A tyrosine on one of the helices of the 5'-deoxynucleotidase from Clostridiaceae bacterium stands out in a binding site otherwise rich in aliphatic side chains and prolines. The binder is a helical minibinder of 81 residues. Nothing here is measured: all structures and effects on binding are computed predictions.

Target sequence: MTESVSPFFAMLNRARLINRWSLMRNSRIENVAEHSYLTALIAHSLAVIRDLGHCHADAVRVEPERVYGYALFHDATEIITGDLPTPVKYYDDDIRAAYAKVERIAADQLLDMLPEEMLPYYEGYLRAEEREVDEEVAACLELVNAADRICAWLKCVEETSQGNQEFREAEQGCRRRVEELSLPEAEYFMRVFAPPFAASLDRLIQPRKQQGVEPSAWPKTEEKQ

Starting binder sequence: GDRKRELMRELFHIAEAKVEEGDDKYDAEFERVRQELKAEAKDEPELVLVLRYYDAEALRKLYMEMIRIANGESTDFSLLR

Predicted starting complex, target first:
Amino acid sequence: MTESVSPFFAMLNRARLINRWSLMRNSRIENVAEHSYLTALIAHSLAVIRDLGHCHADAVRVEPERVYGYALFHDATEIITGDLPTPVKYYDDDIRAAYAKVERIAADQLLDMLPEEMLPYYEGYLRAEEREVDEEVAACLELVNAADRICAWLKCVEETSQGNQEFREAEQGCRRRVEELSLPEAEYFMRVFAPPFAASLDRLIQPRKQQGVEPSAWPKTEEKQ
Amino acid sequence: GDRKRELMRELFHIAEAKVEEGDDKYDAEFERVRQELKAEAKDEPELVLVLRYYDAEALRKLYMEMIRIANGESTDFSLLR
């Protein structure tokens, strides 16, 4: 049977229909597909920053291009499970263990949609946690996790910069979650790349000396309080 | 950190007891833990909103459905969404 139809990519495309932050009042709804896109860009940048030496001495280097796949697929099971709030999934150890099995079953359903010969190219991304004993896989997942937390914080910054006060406390909490990683790559990203996310297009395309946004120390943005 | 996790675990256990026994003493206990957890969670909007919108029965149903799926006893993911 060489020509059966596969729904795999049609299912992945439904990530556009899965809304994130669904309990919040959003000025603009973020879906899983666009979140995965930005997470992949940022996770790749964290690997590049690590390569340039802005990292702990014992950091495990990974080829930056390997990180893209882990990031693009990190929330793919949400097409099946929906985007459940983190506290419901992870704050209790028994629930966390049960939810890990739920995610594995969802991943298996997606993988079962693939032609068998394509399976080896995708199972590592959709079963990445099963491979976390591999030092390089663990390093990729570390960087994806950091990028995911940065993305959550950037979403909050976007909402608060547009006047949405519902995200004000979330912004502070998501920022703390990034800082708790104590990851120099993430600190570098937050210092160098994050501040312009609140800027208008006119300010972004001005020559850098005119932007009023410093690529320097991270604390300047936080000190506006 | 660990305190929020402890309180969330306690909340799930109280939710189970509340639904199993239907006793109004668990109403007060659930609300006490919910309020204590809210105080710990004010900078976590997802947790604040979970506490606002998920009562004891909703939490128990969600947890039981996760368990059923994890054990292969259900294939209906719609109850998680």

That tyrosine, target Y91, initially meets binder R5, M8, E44 and L47. The binder's third helix lies against target L23, M24, P85 and P87, its fourth helix against the stretch from V88 to V102, and its tail against I80 to G82. The starting design is the first running best.

## Variant 1: positions 47 and 54

The predicted call for L47→Y/Y54→W is reduced binding. Binder L47 touches target P87 and Y91, whereas the tyrosine keeps only P87. W54 settles against target P85 and V88, and binder R9 and F12 reach Y91, but binder E44 loses its hydrogen bond to Y91. Extra bulk may disturb the fit around that ring. Neither swap is kept.

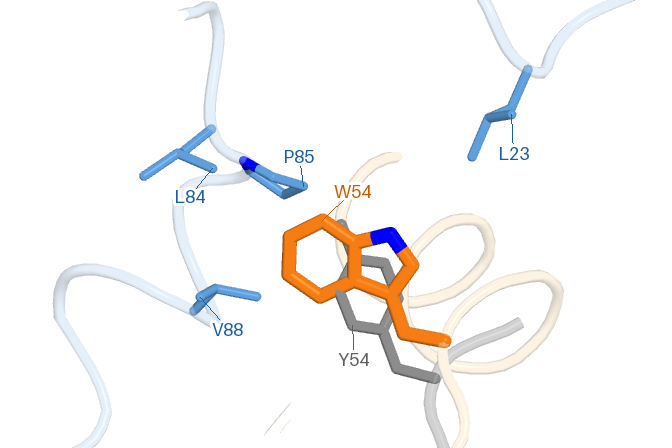
Binder Y54→W beside target L23, L84, P85 and V88, with the old side chain gray, the new one orange and target residues blue. These views use one predicted model apiece and draw its polar contacts as dashes; some don't hold up in repeat predictions, and the text doesn't count them.

## Variant 2: positions 46 and 80

Here E46→D/L80→V is examined, and predicted binding is greatly diminished. In the running best, binder E46 rests on target P85 and P87, while binder L80 grazes T81, L84 and V102. Both swaps shorten a side chain, which may remove useful nonpolar contact, but the variant yields no reliable placement to check this against. It is dropped.

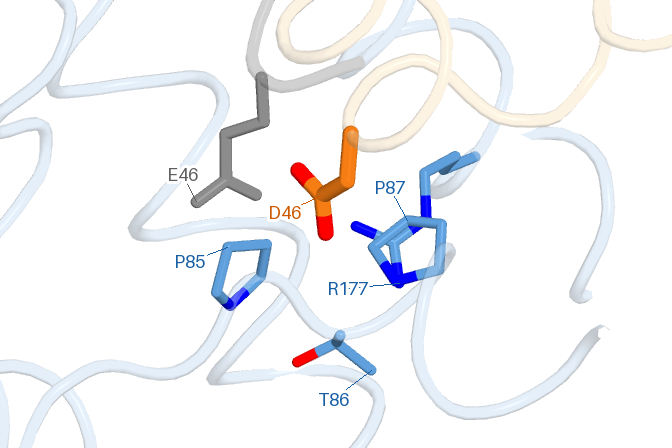
Binder E46→D near target P85, T86, P87 and R177.

## Variant 3: positions 43 and 46

In this model, D43→Y/E46→H appears to leave the binder far worse at binding the target. The pair removes the acid that forms a salt bridge with target R176 and puts a ring where glutamate lies along target P85 and P87. Either could be costly, but the modelled complex is too uncertain to tell. The starting design stays.

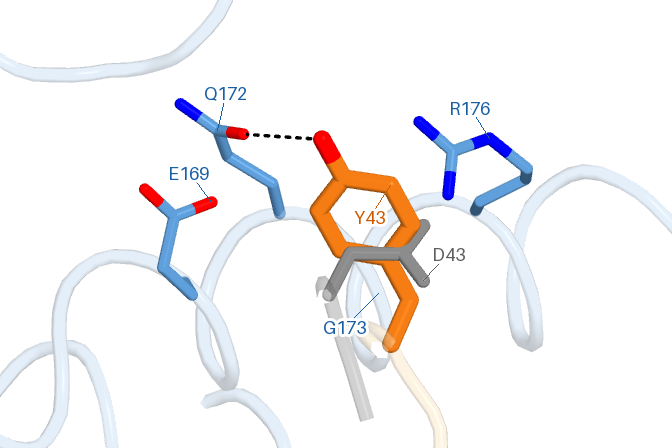
Binder D43→Y near target E169, Q172, G173 and R176.

## Variant 4: positions 49 and 50

Against the running best, L49→F/V50→F is predicted to give a poorer binder. F49 retains the leucine's contacts with target L23 and M24 and adds E166. F50 keeps target P85 but loses V88, as does binder L62, and the hydrogen bond from binder E44 to target Y91 disappears. Two adjacent rings probably crowd this face of the third helix. Both are discarded.

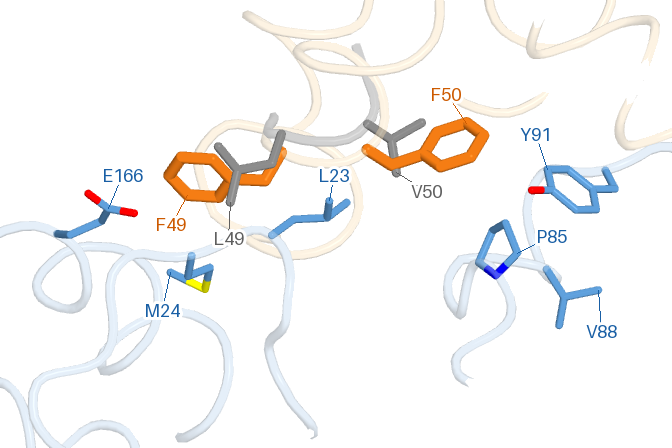
Binder V50→F and L49→F among target L23, M24, P85, V88, Y91 and E166.

## Variant 5: positions 16, 25 and 58

Swap in E16→T/K25→R/A58→Q and the binder is expected to bind much like the running best. None of these positions, on the first, second and fourth helices, makes lasting contact with the target before or after, which fits the neutral result. The swaps are not retained.

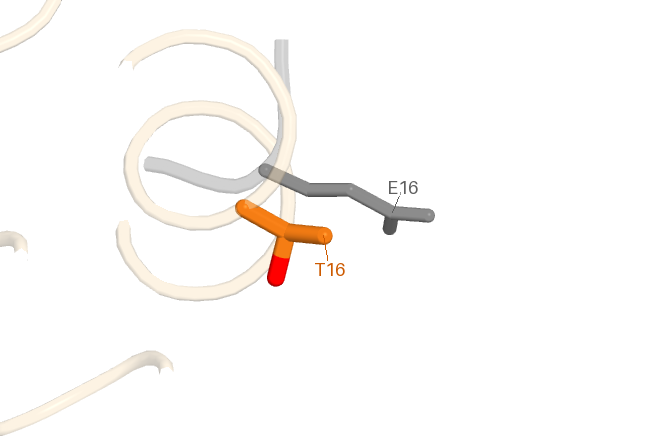
Binder E16→T, with no target residue close enough to be drawn.

## Variant 6: positions 5, 77 and 81

For R5→T/F77→W/R81→Y, predicted affinity declines steeply. In the running best, binder R5 hydrogen-bonds to the backbone of target Y90 and leans on Y91. In the binder's tail, F77 sits among target I80, T81 and V102, and R81 hydrogen-bonds to the I80 backbone. Two separate regions change at once and no dependable pose emerges, so the loss cannot be assigned to one swap. None is adopted.

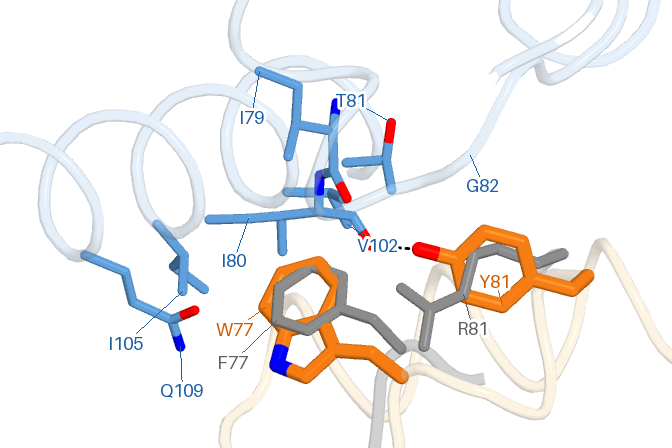
Binder F77→W and R81→Y near target I79 to G82, V102, I105 and Q109.

## Variant 7: positions 49 and 53

The predicted call for L49→A/Y53→H is greatly enhanced binding. A49 keeps target L23 but gives up M24, and H53 rests against L23, which the tyrosine only brushes. Both side chains, a turn apart, become smaller, plausibly letting the third helix seat more comfortably against this target loop. Their separate contributions are unresolved. This variant becomes the running best.

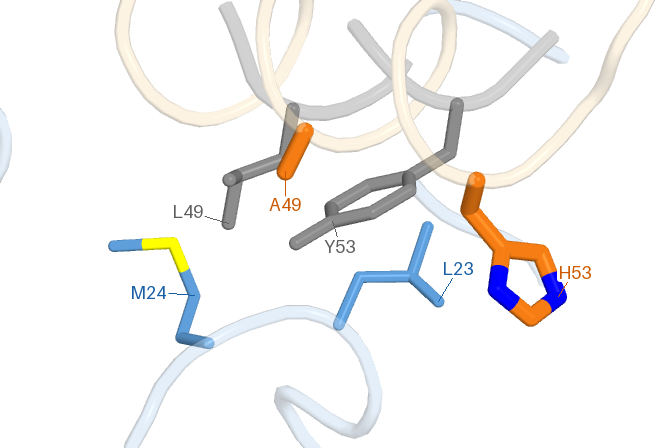
Binder L49→A and Y53→H beside target L23 and M24.

## Variant 8: positions 5, 47 and 54

With R5→K/L47→R/Y54→F, modelled binding is diminished. K5 only skims target Y91, on which the arginine rests. R47 keeps Y91 but loses target P87, and binder E46 leaves P85. New contacts with target V88, from binder F54 and Y63, do not compensate. A charged side chain may suit the proline and tyrosine around position 47 less well than leucine. The running best stands.

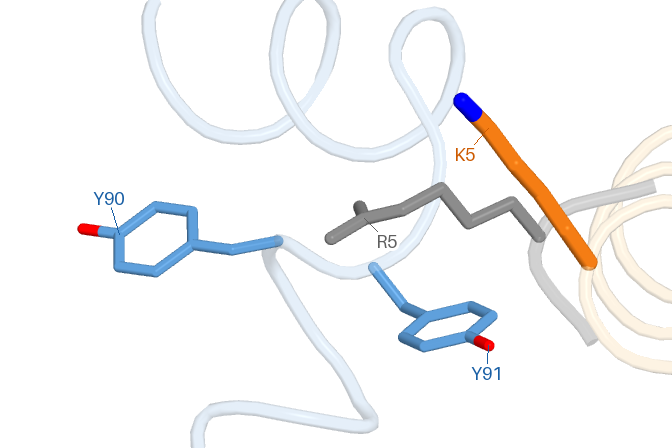
Binder R5→K beside target Y90 and Y91.

## Variant 9: positions 9 and 80

In this model, R9→E/L80→H appears to weaken binding severely. Binder R9 lies against target D92, so glutamate would bring like charges together. Histidine at 80 would put a polar ring near target L84 and V102. Both explanations are inferences from the running best, because the variant cannot be placed with confidence. It is set aside.

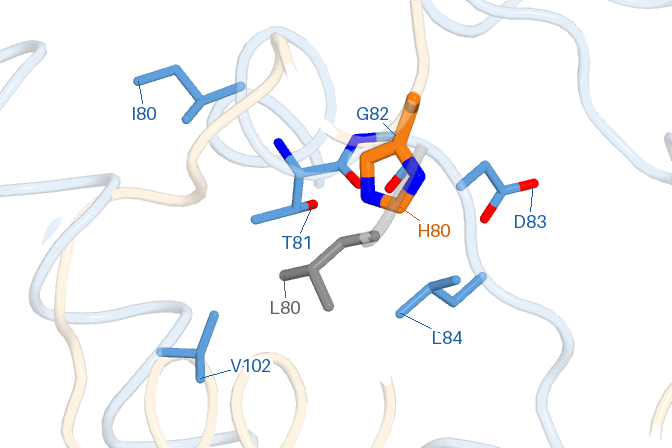
Binder L80→H, laid onto the earlier design's pose, near target I80 to L84 and V102.

## Variant 10: positions 13, 49 and 77

Against the running best, H13→Y/A49→R/F77→Y is predicted to give a much poorer binder. Binder H13 hydrogen-bonds to target D94, whereas Y13 makes no stable contact. R49 reaches target M24 as well as L23. Y77 holds target I80 and T81 but loses V102 and A106, perhaps because its hydroxyl is ill suited to that nonpolar patch. All three swaps are dropped.

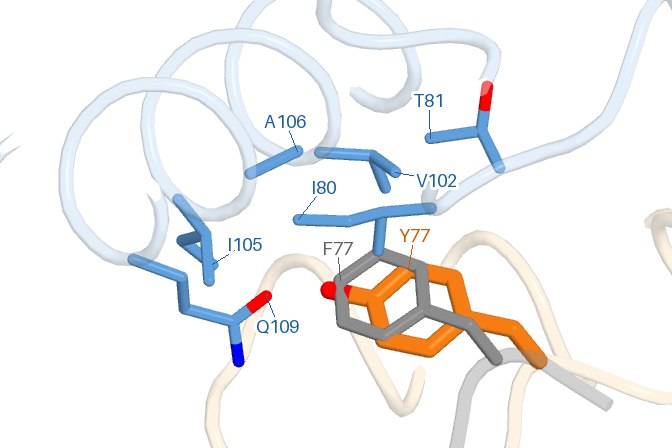
Binder F77→Y among target I80, T81, V102, I105, A106 and Q109.

## Variant 11: positions 13 and 49

Swap in H13→K/A49→L and the binder ends up weaker in the prediction. Despite its complementary charge, K13 fails to replace the histidine's hold on target D94. L49 restores contact with target M24, and binder R5, V50 and M66 also gain contacts. Histidine's geometry at 13 and a small side chain at 49 may matter more than these additions. The running best is unchanged.

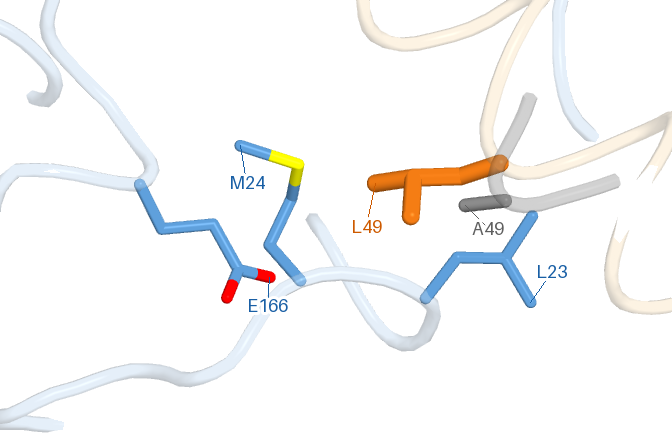
Binder A49→L beside target L23, M24 and E166.

## Variant 12: positions 50 and 81

For V50→A/R81→K, computed affinity falls sharply. Binder V50 spans target L23, P85 and V88, while alanine touches only P87. Binder E46 also leaves target P85 and comes close to the like-charged D83. K81 preserves the arginine's contacts, including the hydrogen bond to the target I80 backbone, so the lost valine is the likelier cause. Neither swap is kept.

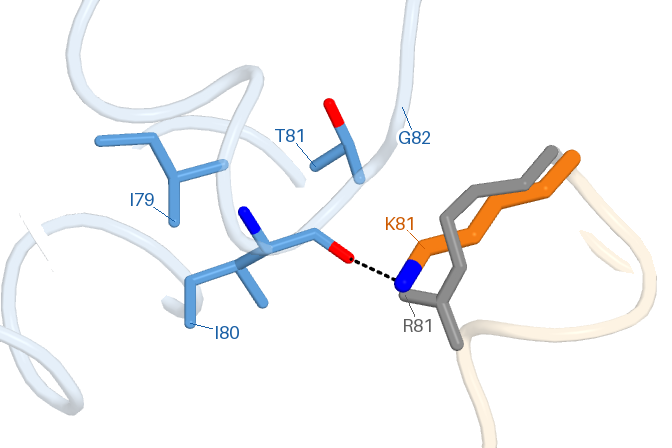
Binder R81→K beside target I79, I80, T81 and G82.

## Variant 13: positions 12, 50 and 63

The predicted call for F12→L/V50→T/Y63→W is reduced binding. Binder F12 covers target D94, I95 and A98, but leucine meets only D92. T50, although shaped like valine, trades target L23, P85 and V88 for P87, suggesting that this position needs nonpolar character as well as size. W63 gains packing on target V88 and I95 and a hydrogen bond to the V88 backbone, yet the variant is not retained.

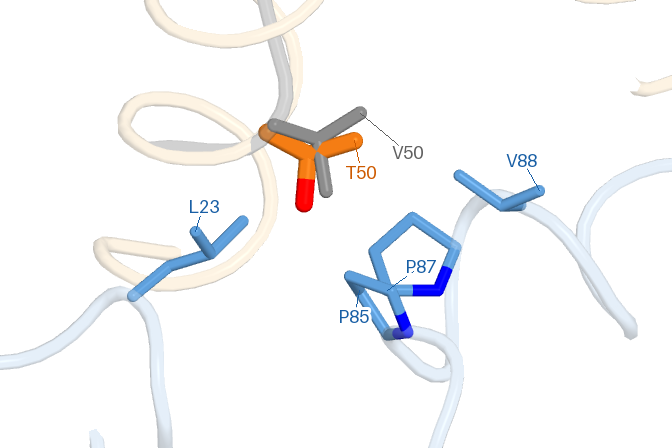
Binder V50→T among target L23, P85, P87 and V88.

## Variant 14: positions 49 and 63

Here A49→V/Y63→M is examined, and predicted binding drops markedly. V49 adds target M24, as every residue larger than alanine does at this position. M63 rests on target I95, where tyrosine lightly touches V88 and I95, and binder R9 loses target D92. Crowding at 49 is plausible, but these modest contact changes do not explain so large a loss. The running best stays.

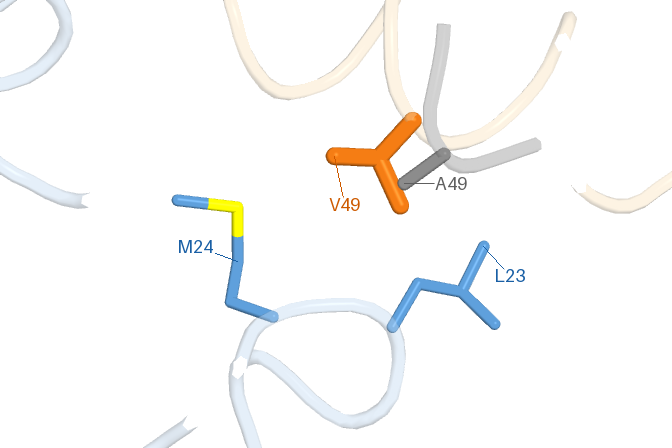
Binder A49→V beside target L23 and M24.

## Variant 15: positions 4, 5 and 81

In this model, K4→V/R5→K/R81→Y appears to leave the binder better at binding the target. V4 maintains contact with target Y91, and K5 touches both Y91 and the oppositely charged D92. Y81 hydrogen-bonds to the backbone of target I79 instead of I80, and lies across I80, T81 and G82. Binder Y63 gains a hydrogen bond to the target V88 backbone, while binder A49 leaves L23.

Broader coverage by Y81 may help, but R5→K and R81→Y each also occur in a losing variant, and no swap is isolated. All three enter the running best.

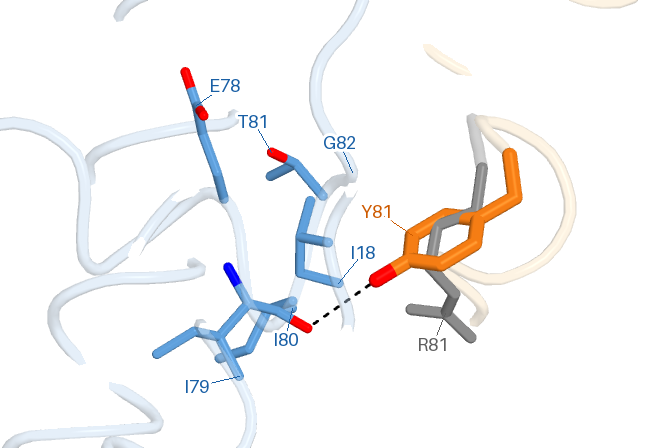
Binder R81→Y near target I18 and E78 to G82.

## Variant 16: positions 12, 47 and 54

Against the running best, F12→L/L47→M/Y54→K is predicted to give a far poorer binder. The swaps remove the ring lying on target D94, I95 and A98, alter a partner of target Y91, and place a charge near target L84, P85 and V88. Weaker nonpolar packing is a reasonable inference, though there is no trustworthy pose to confirm it. The variant is dropped.

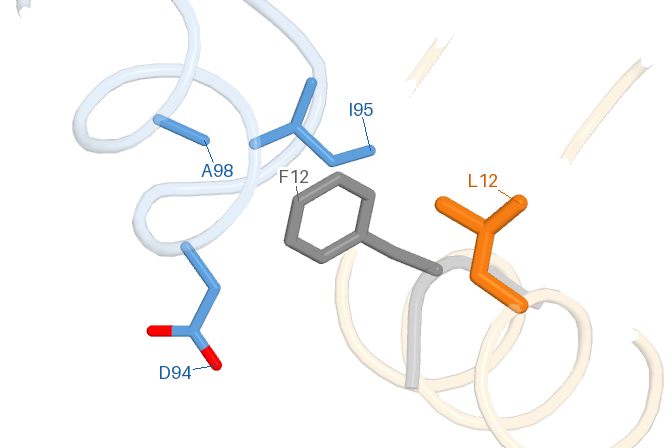
Binder F12→L, laid onto the earlier design's pose, beside target D94, I95 and A98.

## The final design and its target

The best design overall is variant 15, which carries K4→V/R5→K/L49→A/Y53→H/R81→Y. It is predicted to bind far better than the start, with a confidently modelled interface.

Final binder sequence: GDRVKELMRELFHIAEAKVEEGDDKYDAEFERVRQELKAEAKDEPELVAVLRHYDAEALRKLYMEMIRIANGESTDFSLLY

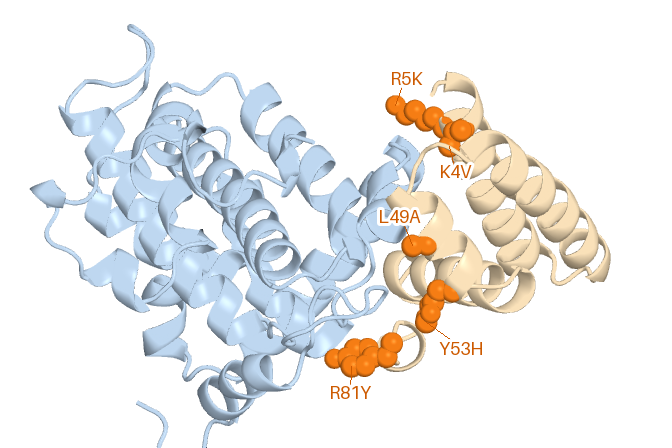
The whole final complex, with the target pale blue, the binder pale orange and side chains that differ from the start as orange spheres.

The predictions favor closely sized nonpolar packing edged by specific polar contacts, although every preference is inferred from swaps made in combination. Target Y91 is surrounded by binder V4, K5, M8 and L47, with a hydrogen bond from binder E44. Along the first helix, the favored choices are arginine at 9 for a salt bridge with target D92, phenylalanine at 12 over I95 and A98, and histidine at 13 for D94.

On the third helix, the predictions favor glutamate at 46 against target P87, a compact nonpolar valine at 50 against P85 to V88, alanine at 49, and histidine at 53 beside target L23. Binder Y63 hydrogen-bonds to the target V88 backbone. In the tail, phenylalanine at 77 suits the patch formed by target I80, V102, I105 and A106, and tyrosine at 81 fits along I79 to G82.

The changes to avoid, on these predictions, are anything larger than alanine at 49, a smaller, polar or aromatic residue at 50, an acid facing target D92, and a larger or more polar ring at 77. Every variant that replaces binder F12, H13, E46, L47, Y54, Y63 or L80 also fares worse, even where it adds contacts.